Target, uridylate kinase from a Candidatus Woesearchaeota archaeon: MKIVFSLGGSVIVPGDIDSKFIKDFSNFIKRIAKKYKISIVCGGGSTARKYIASVPQLDDISKHEIAIKATHLNAMLIAKLVKGKFSEEAPEKIAKGINKELIVSGGYKPGWTTDVDATIIAKEAKADLLINVTNVNYVYDSDPKINKGAKKIERIKWDEFLKLPAMQPGPGAHFVFDLEAAKICQKAKIKVVVVGKDIKNIENLIECKKFEGTLIE

Starting binder, a 68-residue minibinder: MSEAEEEFERQIASLGLLRQRAKFRGDLEEADRVFALARALARDRRPGEVPSEEELDRMLDLLYYEQI

Modelled complex:
Amino acid sequence: MKIVFSLGGSVIVPGDIDSKFIKDFSNFIKRIAKKYKISIVCGGGSTARKYIASVPQLDDISKHEIAIKATHLNAMLIAKLVKGKFSEEAPEKIAKGINKELIVSGGYKPGWTTDVDATIIAKEAKADLLINVTNVNYVYDSDPKINKGAKKIERIKWDEFLKLPAMQPGPGAHFVFDLEAAKICQKAKIKVVVVGKDIKNIENLIECKKFEGTLIE
Amino acid sequence: MSEAEEEFERQIASLGLLRQRAKFRGDLEEADRVFALARALARDRRPGEVPSEEELDRMLDLLYYEQI
């Protein structure tokens, strides 16, 4: 089974580095890498925010290039902890290596979020699953903090996901997963699961046991 | 930070993503429309504490780059 993880920067570095999470996640990855083919993409989180906050006058491309390097710093940390290889190559090239080695990467080019990078890796590797690890346990049909009637989603098709109020551009937007990545996943028929930081729950998902999260297929 | 403030920041982060995507494809009219949405949201959610346009522009940027 081929698995791509999109590891949100906010779960790695929500403010300071979440040392407990990265230890537990790394130990989990080292264990399952014996059975599964894995690639990991790391976001920037507070690392990216801190650098960009110091340079508000830079142009958008320059800021994005700095933010990409912040994702690479986080990815290098994870690569060392999981005994994997850090790479800044194009996602298509990273995908070709999924059967040979555990590759950990970050952002590739300006204009992309790391969800897009992870999606391209999953597409080109023909991954069985893309796991989006984030700060929420579920996708909701609308933002539950705004709408008390918002409902947890356990399973949804891509066509319905893209029609959710939360996925519409506007004041109610609440993108748990990148909209452009979602469109690629829809076209390529990639299975995505949104989960929180609970390692046992992620293990239950991979073992086809009951888990808390949202399956999008 | 309060629950209302956390929610406002999540909404601004989503609008920040939309705005940056418009900028990267050269669609400046859409980027301005998204900024107007963010300003309207700030007015609704933060009465008495409405950020200046400069402050809002900075918030949209920072919360976008945090999501990269």

The site ran from a helical face of the target, bearing Arg49, Ile52, Asp60, Lys63 and His64, to loops around Gly111, Lys145 and Pro169 to Asp178. The binder's first helix lay mainly along the loops, and its third met the helical face.

Every structure here was computed, and every statement about binding was inferred from those structures, not measured. Each step altered the incumbent, the best design so far, and was compared with it. Swapped residues are the binder's, and their contact partners are the target's.

## Step 1: Leu37 and Tyr65

The opening swaps were leucine 37 to aspartate and tyrosine 65 to leucine. Leu37 had rested on Pro171, while Tyr65 had packed against Ile52, Lys63, His64 and Ala67 and hydrogen-bonded to the Asp60 backbone.

Predicted binding was stronger, and this design became the incumbent. Asp37 touched Gly170 as well as Pro171. Leu65 kept all four packing partners without the hydrogen bond, suggesting that this patch mainly needed nonpolar surface.

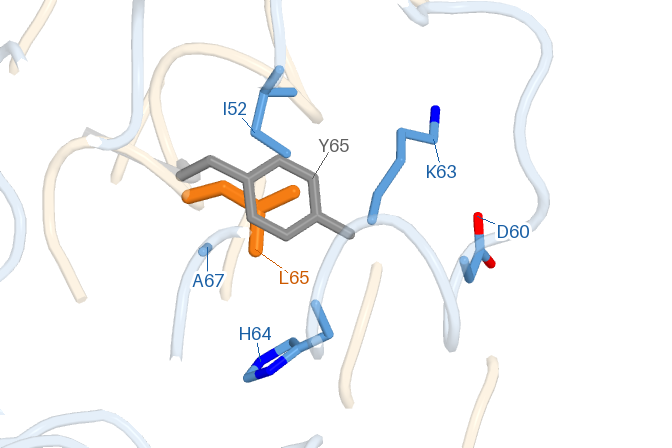
Tyrosine 65 to leucine beside Ile52, Lys63, His64 and Ala67, with the old side chain gray, the new one orange and target residues blue. Dashes in these pictures mark polar contacts in a single prediction; the text counts only contacts that most of the models share.

## Step 2: Leu17 and Phe24

Next came leucine 17 to asparagine and phenylalanine 24 to tyrosine. Leu17 had touched Thr113 and Phe175, and Phe24 had lain against Ile61, Pro110 and Gly111.

Predicted binding was about the same, so the incumbent stayed. Asn17 hydrogen-bonded to Asp178 and Tyr24 to His64, but some packing vanished, as did the bond from the binder's Tyr64 to His64. Gains and losses may have cancelled.

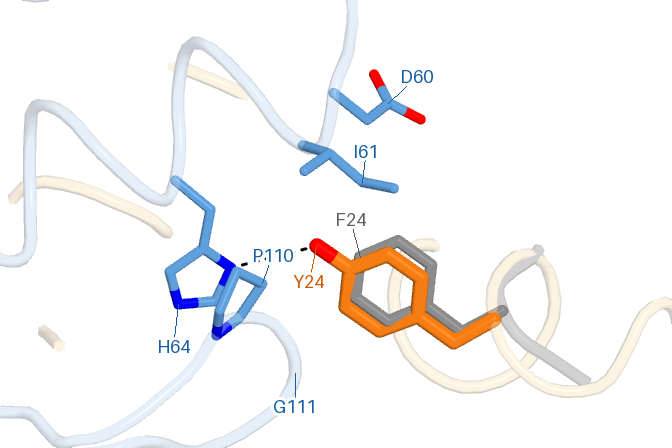
Phenylalanine 24 to tyrosine near Ile61, His64, Pro110 and Gly111.

## Step 3: Glu9, Leu41 and Arg45

This step combined glutamate 9 to methionine, leucine 41 to phenylalanine and arginine 45 to proline. Glu9 had formed a salt bridge with Arg49, Leu41 had grazed Pro171, and Arg45 had paired with Asp143 and touched Ile146.

The variant was a far poorer predicted binder. Met9 and Pro45 found no steady partners, and Phe41 still only brushed Pro171. Losing two salt bridges probably hurt, and proline may have strained the second helix.

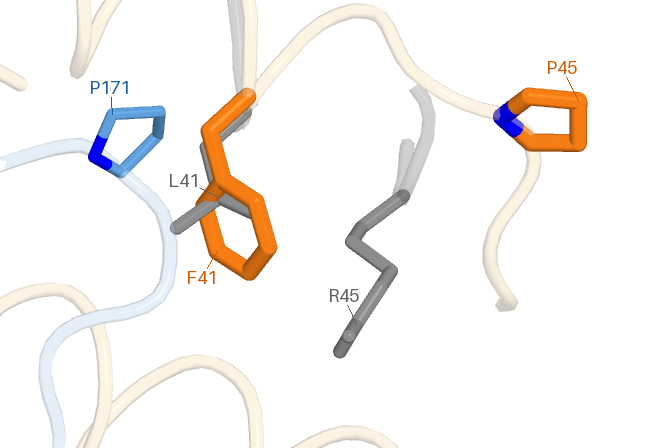
Arginine 45 to proline and leucine 41 to phenylalanine, with target Pro171 and the old binder laid onto the new pose.

## Step 4: Glu7, Phe24 and Ile68

The swaps were glutamate 7 to proline, phenylalanine 24 to lysine and isoleucine 68 to lysine. Glu7 had touched Asp143 and Lys145 and hydrogen-bonded to His174. Phe24 had covered Ile61, Pro110 and Gly111, and the terminal Ile68 had nestled by Ala67, Thr71 and Thr113.

Predicted binding was far weaker, and the variant could not be placed reliably, leaving its contacts unknown. A proline within a helix and two charges in place of nonpolar packing were all plausible causes.

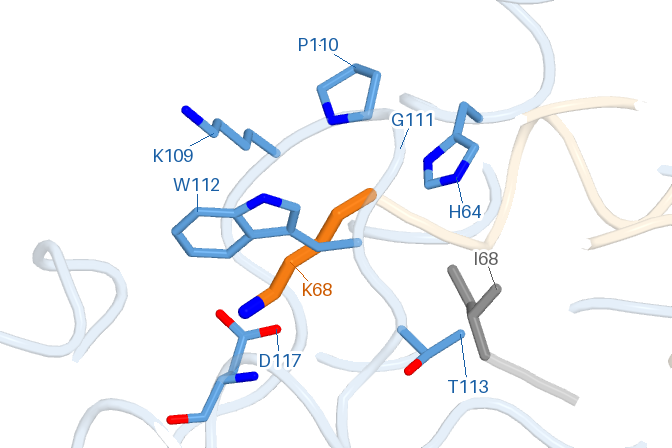
Isoleucine 68 to lysine near His64, Trp112 and Thr113, with the variant laid onto the earlier design's pose.

## Step 5: Asp37 and Leu41

Aspartate 37 to glutamate was paired with leucine 41 to arginine. Asp37 had packed against Gly170 and Pro171, the latter just within reach of Leu41.

A far poorer predicted binder resulted. Arg41 hydrogen-bonded to the backbone of both residues, but Glu37 lost Gly170 and the binder's tail shed some packing. Longer side chains may have crowded this loop.

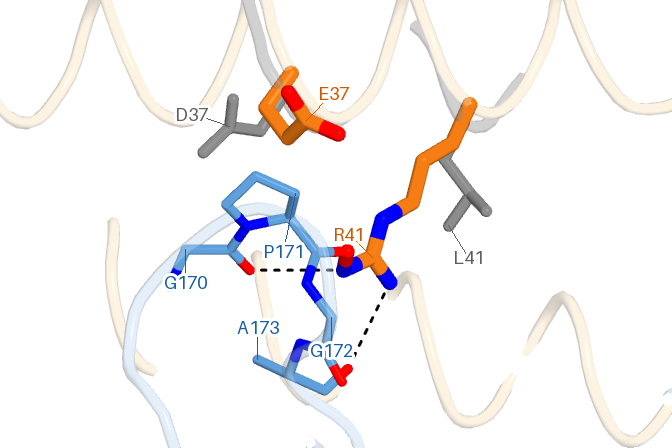
Leucine 41 to arginine and aspartate 37 to glutamate beside Gly170 and Pro171.

## Step 6: Glu9 and Leu17

Glutamate 9 to arginine accompanied leucine 17 to glutamine. Glu9 had paired with Arg49, and Leu17 had rested on Thr113 and Phe175.

Predicted binding weakened. Gln17 kept Phe175, reached Asp178 and hydrogen-bonded to the Leu179 backbone, whereas Arg9 had no steady partner. The charge reversal near Arg49 was the likelier culprit.

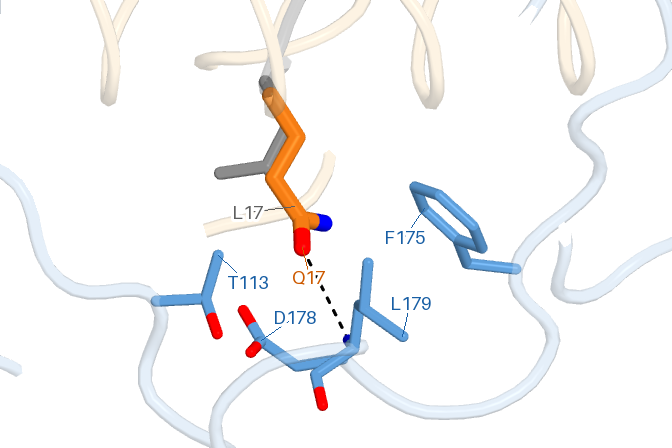
Leucine 17 to glutamine among Thr113, Phe175, Asp178 and Leu179.

## Step 7: Arg10 and Arg21

Here the swaps were arginine 10 to methionine and arginine 21 to leucine. Arg10 had packed on His174, close to the like charge of Lys145. Arg21 had formed a salt bridge with Asp178, hydrogen-bonded to the Gly111 backbone and touched Glu180.

This was a much poorer predicted binder. Met10 retained His174, but Leu21 kept only Glu180. The loss probably came from putting a side chain unable to hydrogen-bond into an acidic spot.

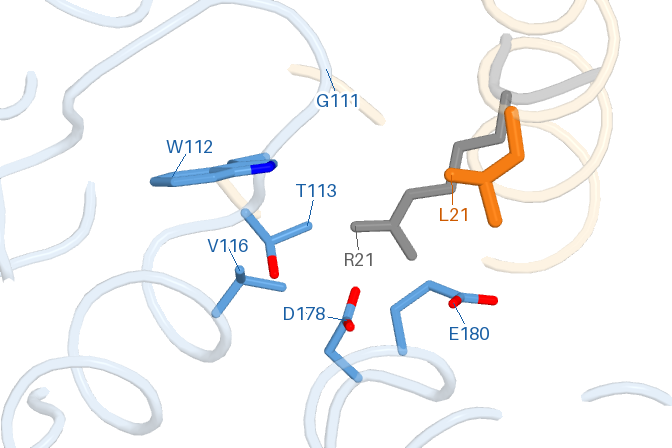
Arginine 21 to leucine near Gly111, Asp178 and Glu180.

## Step 8: Leu15 and Leu18

Leucine 15 to tyrosine came with leucine 18 to tyrosine. Leu15 had touched Pro171, and Leu18 had lain against Pro169 and Phe175.

Predicted binding fell sharply. Tyr15 met Gly170, Tyr18 lost Phe175, and the binder's Ser14 lost its hydrogen bond to the Phe175 backbone. The rings were perhaps too bulky for the helix to sit closely on the loop.

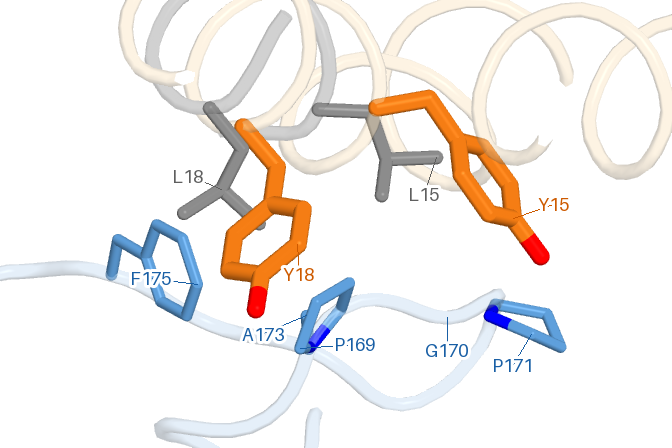
Leucine 18 to tyrosine and leucine 15 to tyrosine along Pro169, Gly170, Pro171 and Phe175.

## Step 9: Glu7, Lys23 and Leu65

This step joined glutamate 7 to isoleucine, lysine 23 to arginine and leucine 65 to glutamine. Glu7 had contacted Asp143, Lys145 and His174, Lys23 had paired with Asp60, and Leu65 had occupied the patch between Ile52 and Ala67.

The design was a far poorer predicted binder. Ile7 touched only Lys145, Arg23 scarcely reached Asp60, and Gln65 kept only Ile52. A polar amide likely suited that patch badly, though all three positions lost contacts.

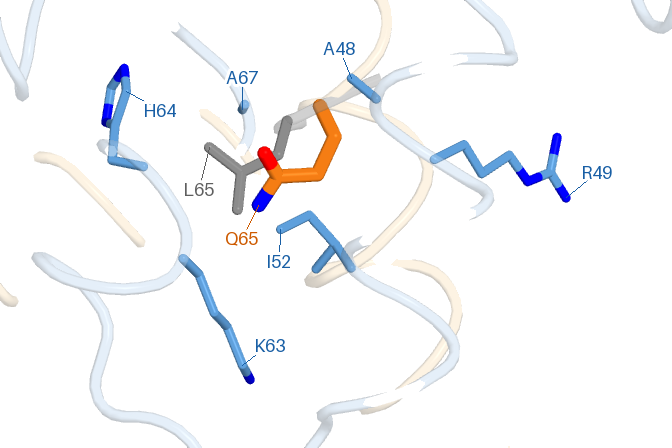
Leucine 65 to glutamine near Ile52, Lys63, His64 and Ala67.

## Step 10: Glu9, Leu15 and Asp37

The swaps were glutamate 9 to serine, leucine 15 to tyrosine and aspartate 37 to histidine. Glu9 had paired with Arg49, Leu15 and Asp37 had shared Pro171, and Asp37 had also touched Gly170.

Predicted binding was much weaker. Tyr15 gained a hydrogen bond to the Gly172 backbone, but Ser9 lost the salt bridge and His37 lost Gly170. The missing charge pair, or two rings converging on one proline, could have been responsible.

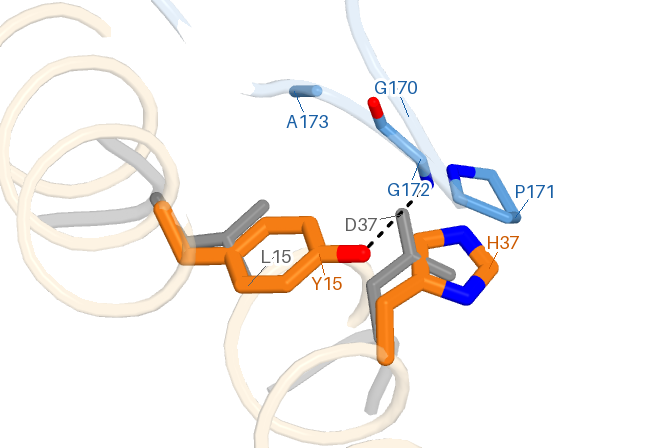
Leucine 15 to tyrosine and aspartate 37 to histidine around Gly170, Pro171 and Gly172.

## Step 11: Leu17 and Glu66

Leucine 17 to glutamate was tried with glutamate 66 to histidine. Leu17 had touched Thr113 and Phe175, while Glu66 had paired with Arg49 and bonded backbone to backbone with Gly45.

The outcome was a far poorer predicted binder. His66 added hydrogen bonds to Gly45 and Ser46 but gave up the salt bridge, and Glu17 brought a negative charge up to Asp178. Both changes were probably electrostatically costly.

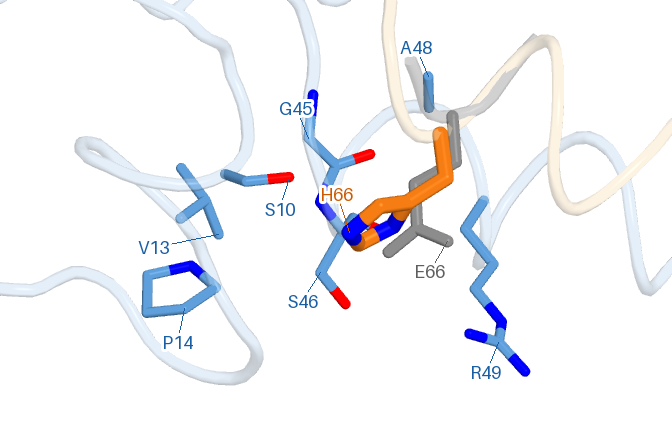
Glutamate 66 to histidine beside Gly45, Ser46 and Arg49.

## Step 12: Glu9 and Arg21

Glutamate 9 to lysine went with arginine 21 to threonine. The old residues had formed salt bridges with Arg49 and Asp178 respectively, and Arg21 had also contacted Gly111 and Glu180.

Predicted binding dropped steeply. Neither new residue held a steady contact, presumably because Lys9 shared the charge of Arg49 and Thr21 was too short.

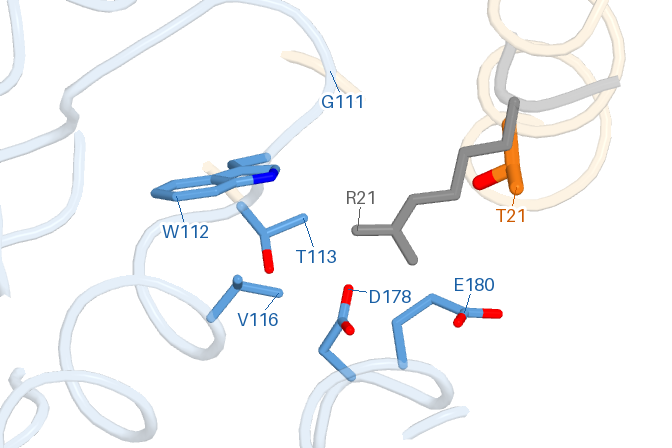
Arginine 21 to threonine near Gly111, Asp178 and Glu180.

## Step 13: Glu7, Gln20 and Leu65

This step combined glutamate 7 to serine, glutamine 20 to methionine and leucine 65 to phenylalanine. Glu7 had bonded to His174 while lying near the like-charged Asp143. Gln20 had hydrogen-bonded to Asp60, and Leu65 had packed against Ile52, Lys63, His64 and Ala67.

The variant was a better predicted binder and became the incumbent. Ser7 hydrogen-bonded to Asp143, Met20 lay across Asp60 and His64, and Phe65 kept all four partners. Elsewhere, the binder's Glu6 paired with Lys145. Relieved repulsion and fuller packing may both have helped, but no swap was tested alone.

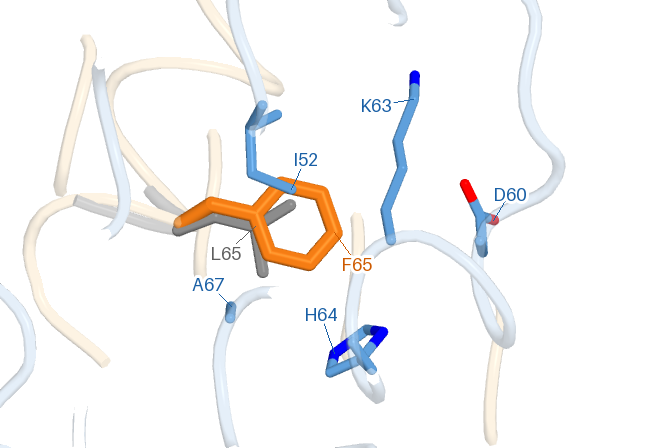
Leucine 65 to phenylalanine among Ile52, Lys63, His64 and Ala67.

## Step 14: Leu17 and Ile68

Leucine 17 to glutamine was paired with isoleucine 68 to valine. Leu17 had touched Phe175, and Ile68 had met Ala67 and bonded through its backbone to Gly44.

Predicted binding hardly changed, and the incumbent stood. Val68 preserved both contacts, while Gln17 kept Phe175 and added Asp178 and Leu179. The tolerance of glutamine here pointed further toward Arg9 as the problem in step 6.

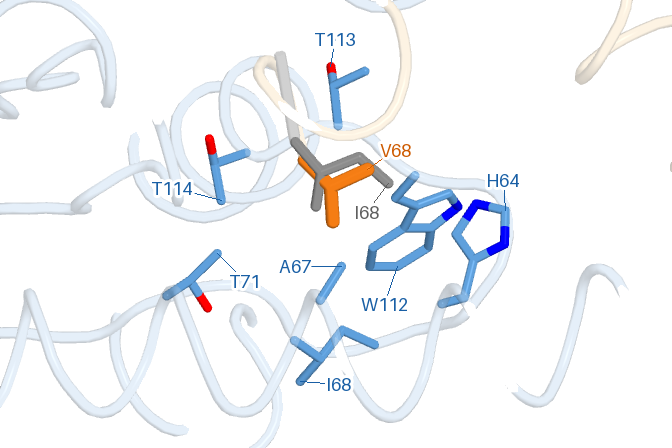
Isoleucine 68 to valine near Ala67, Thr71 and Thr113.

## Step 15: Leu17 and Leu18

Leucine 17 to glutamine returned, now with leucine 18 to isoleucine. Both leucines had packed on Phe175, and Leu18 on Pro169 too.

This was neither a better nor a poorer predicted binder, and it was set aside. Gln17 behaved as before, and Ile18 kept both partners, probably because it matched leucine in size and nonpolar character.

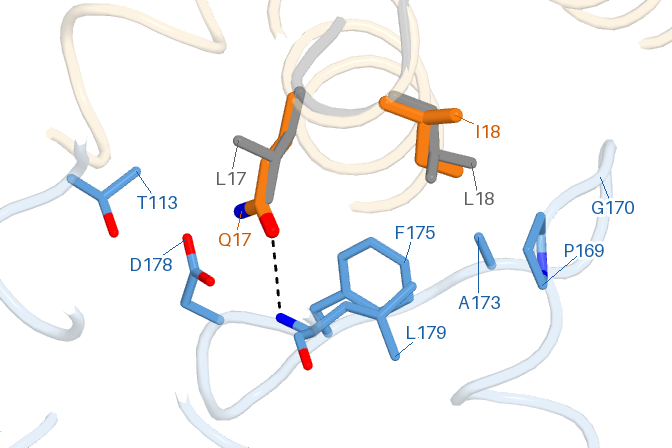
Leucine 18 to isoleucine and leucine 17 to glutamine near Pro169, Phe175, Asp178 and Leu179.

## Step 16: Arg10 and Lys23

The swaps were arginine 10 to aspartate and lysine 23 to arginine. Arg10 had sat near the positive Lys145, and Lys23 had paired with Asp60.

Predicted binding strengthened, giving a new incumbent. Asp10 formed a salt bridge with Lys145 and a hydrogen bond with His174, while Arg23 maintained the pairing with Asp60. Turning repulsion into attraction was the likeliest explanation, although the two swaps were not separated.

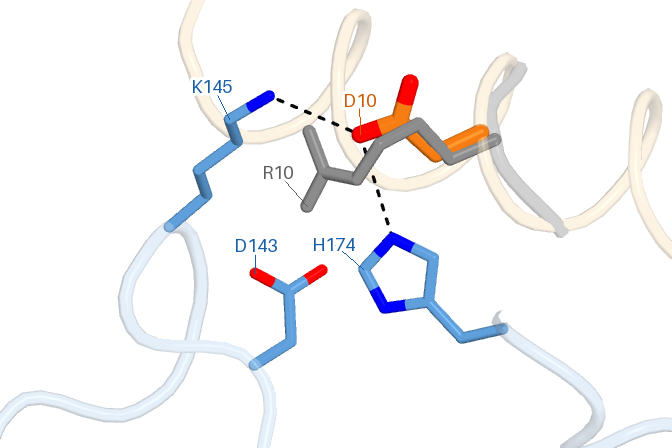
Arginine 10 to aspartate beside Asp143, Lys145 and His174.

## Step 17: Arg21 and Gln67

Arginine 21 to histidine came with glutamine 67 to histidine. Arg21 had engaged Gly111, Asp178 and Glu180, whereas Gln67 had merely grazed Thr113 and Thr114.

Predicted binding stayed level, so neither swap was kept. His67 remained peripheral, and His21 hydrogen-bonded to Asp178 and touched Glu180. A polar link to Asp178, which leucine and threonine had lacked, apparently sufficed without a salt bridge.

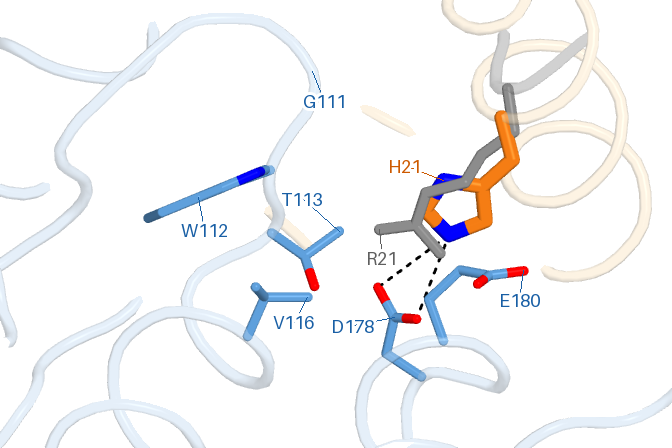
Arginine 21 to histidine near Gly111, Asp178 and Glu180.

## Step 18: Leu15 and Arg45

Leucine 15 to tyrosine was combined with arginine 45 to lysine. Leu15 had lightly touched Gly170, Pro171 and Ala173, and Arg45 had brushed Ile146.

The variant was a poorer predicted binder. Tyr15 packed on Gly170, Lys45 had no steady partner, and the binder's Glu3 and Glu6 lost Lys145. The ring may have shifted the first helix, though the local contacts did not explain that distant loss.

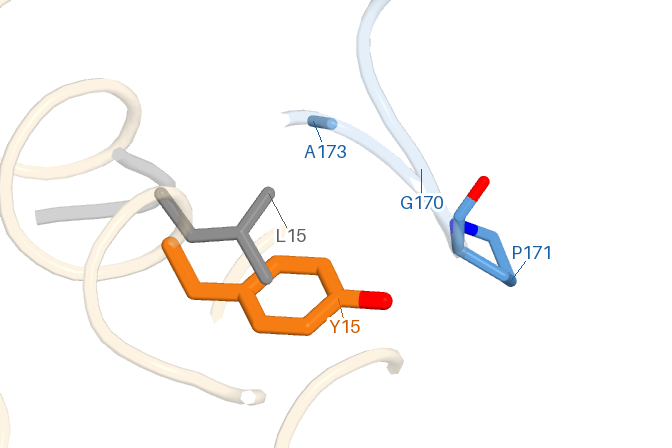
Leucine 15 to tyrosine beside Gly170, Pro171 and Ala173.

## What the target wants

The overall best came from step 16: MSEAEESFEDQIASLGLLRMRARFRGDLEEADRVFADARALARDRRPGEVPSEEELDRMLDLLYFEQI

It carried Ser7, Asp10, Met20, Arg23, Asp37 and Phe65, had a confidently modelled interface, and was a far better predicted binder than the start.

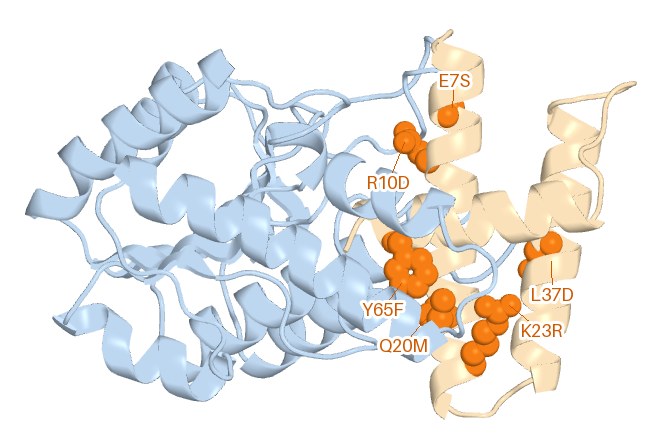
The whole final complex, with the target pale blue, the binder pale orange and side chains that differ from the start as orange spheres.

The predictions favored matched charges: binder Glu6 and Asp10 facing Lys145, Arg23 facing Asp60, Glu66 facing Arg49, and neutral Ser7 beside Asp143. At position 21 they favored a side chain able to hydrogen-bond with Asp178, either arginine or histidine.

For packing, they favored leucine or phenylalanine at binder position 65 against Ile52 and Ala67, leucine or isoleucine at 18 against Pro169 and Phe175, and an aromatic ring at 24 against Pro110 and Gly111. Met20 added packing on His64, while binder Ser14, Glu66 and Ile68 hydrogen-bonded to the target's backbone. Position 17 tolerated neutral amides.

Since swaps always came in groups, the warnings were inferences. The predictions disfavored larger side chains at binder positions 15, 18, 37 and 41 around the Pro171 loop, prolines within helices, an acid at 17, glutamine at 65 and lysine at 24 or 68. Every variant that replaced Glu9 was also a poorer predicted binder, although its salt bridge was absent from the final model.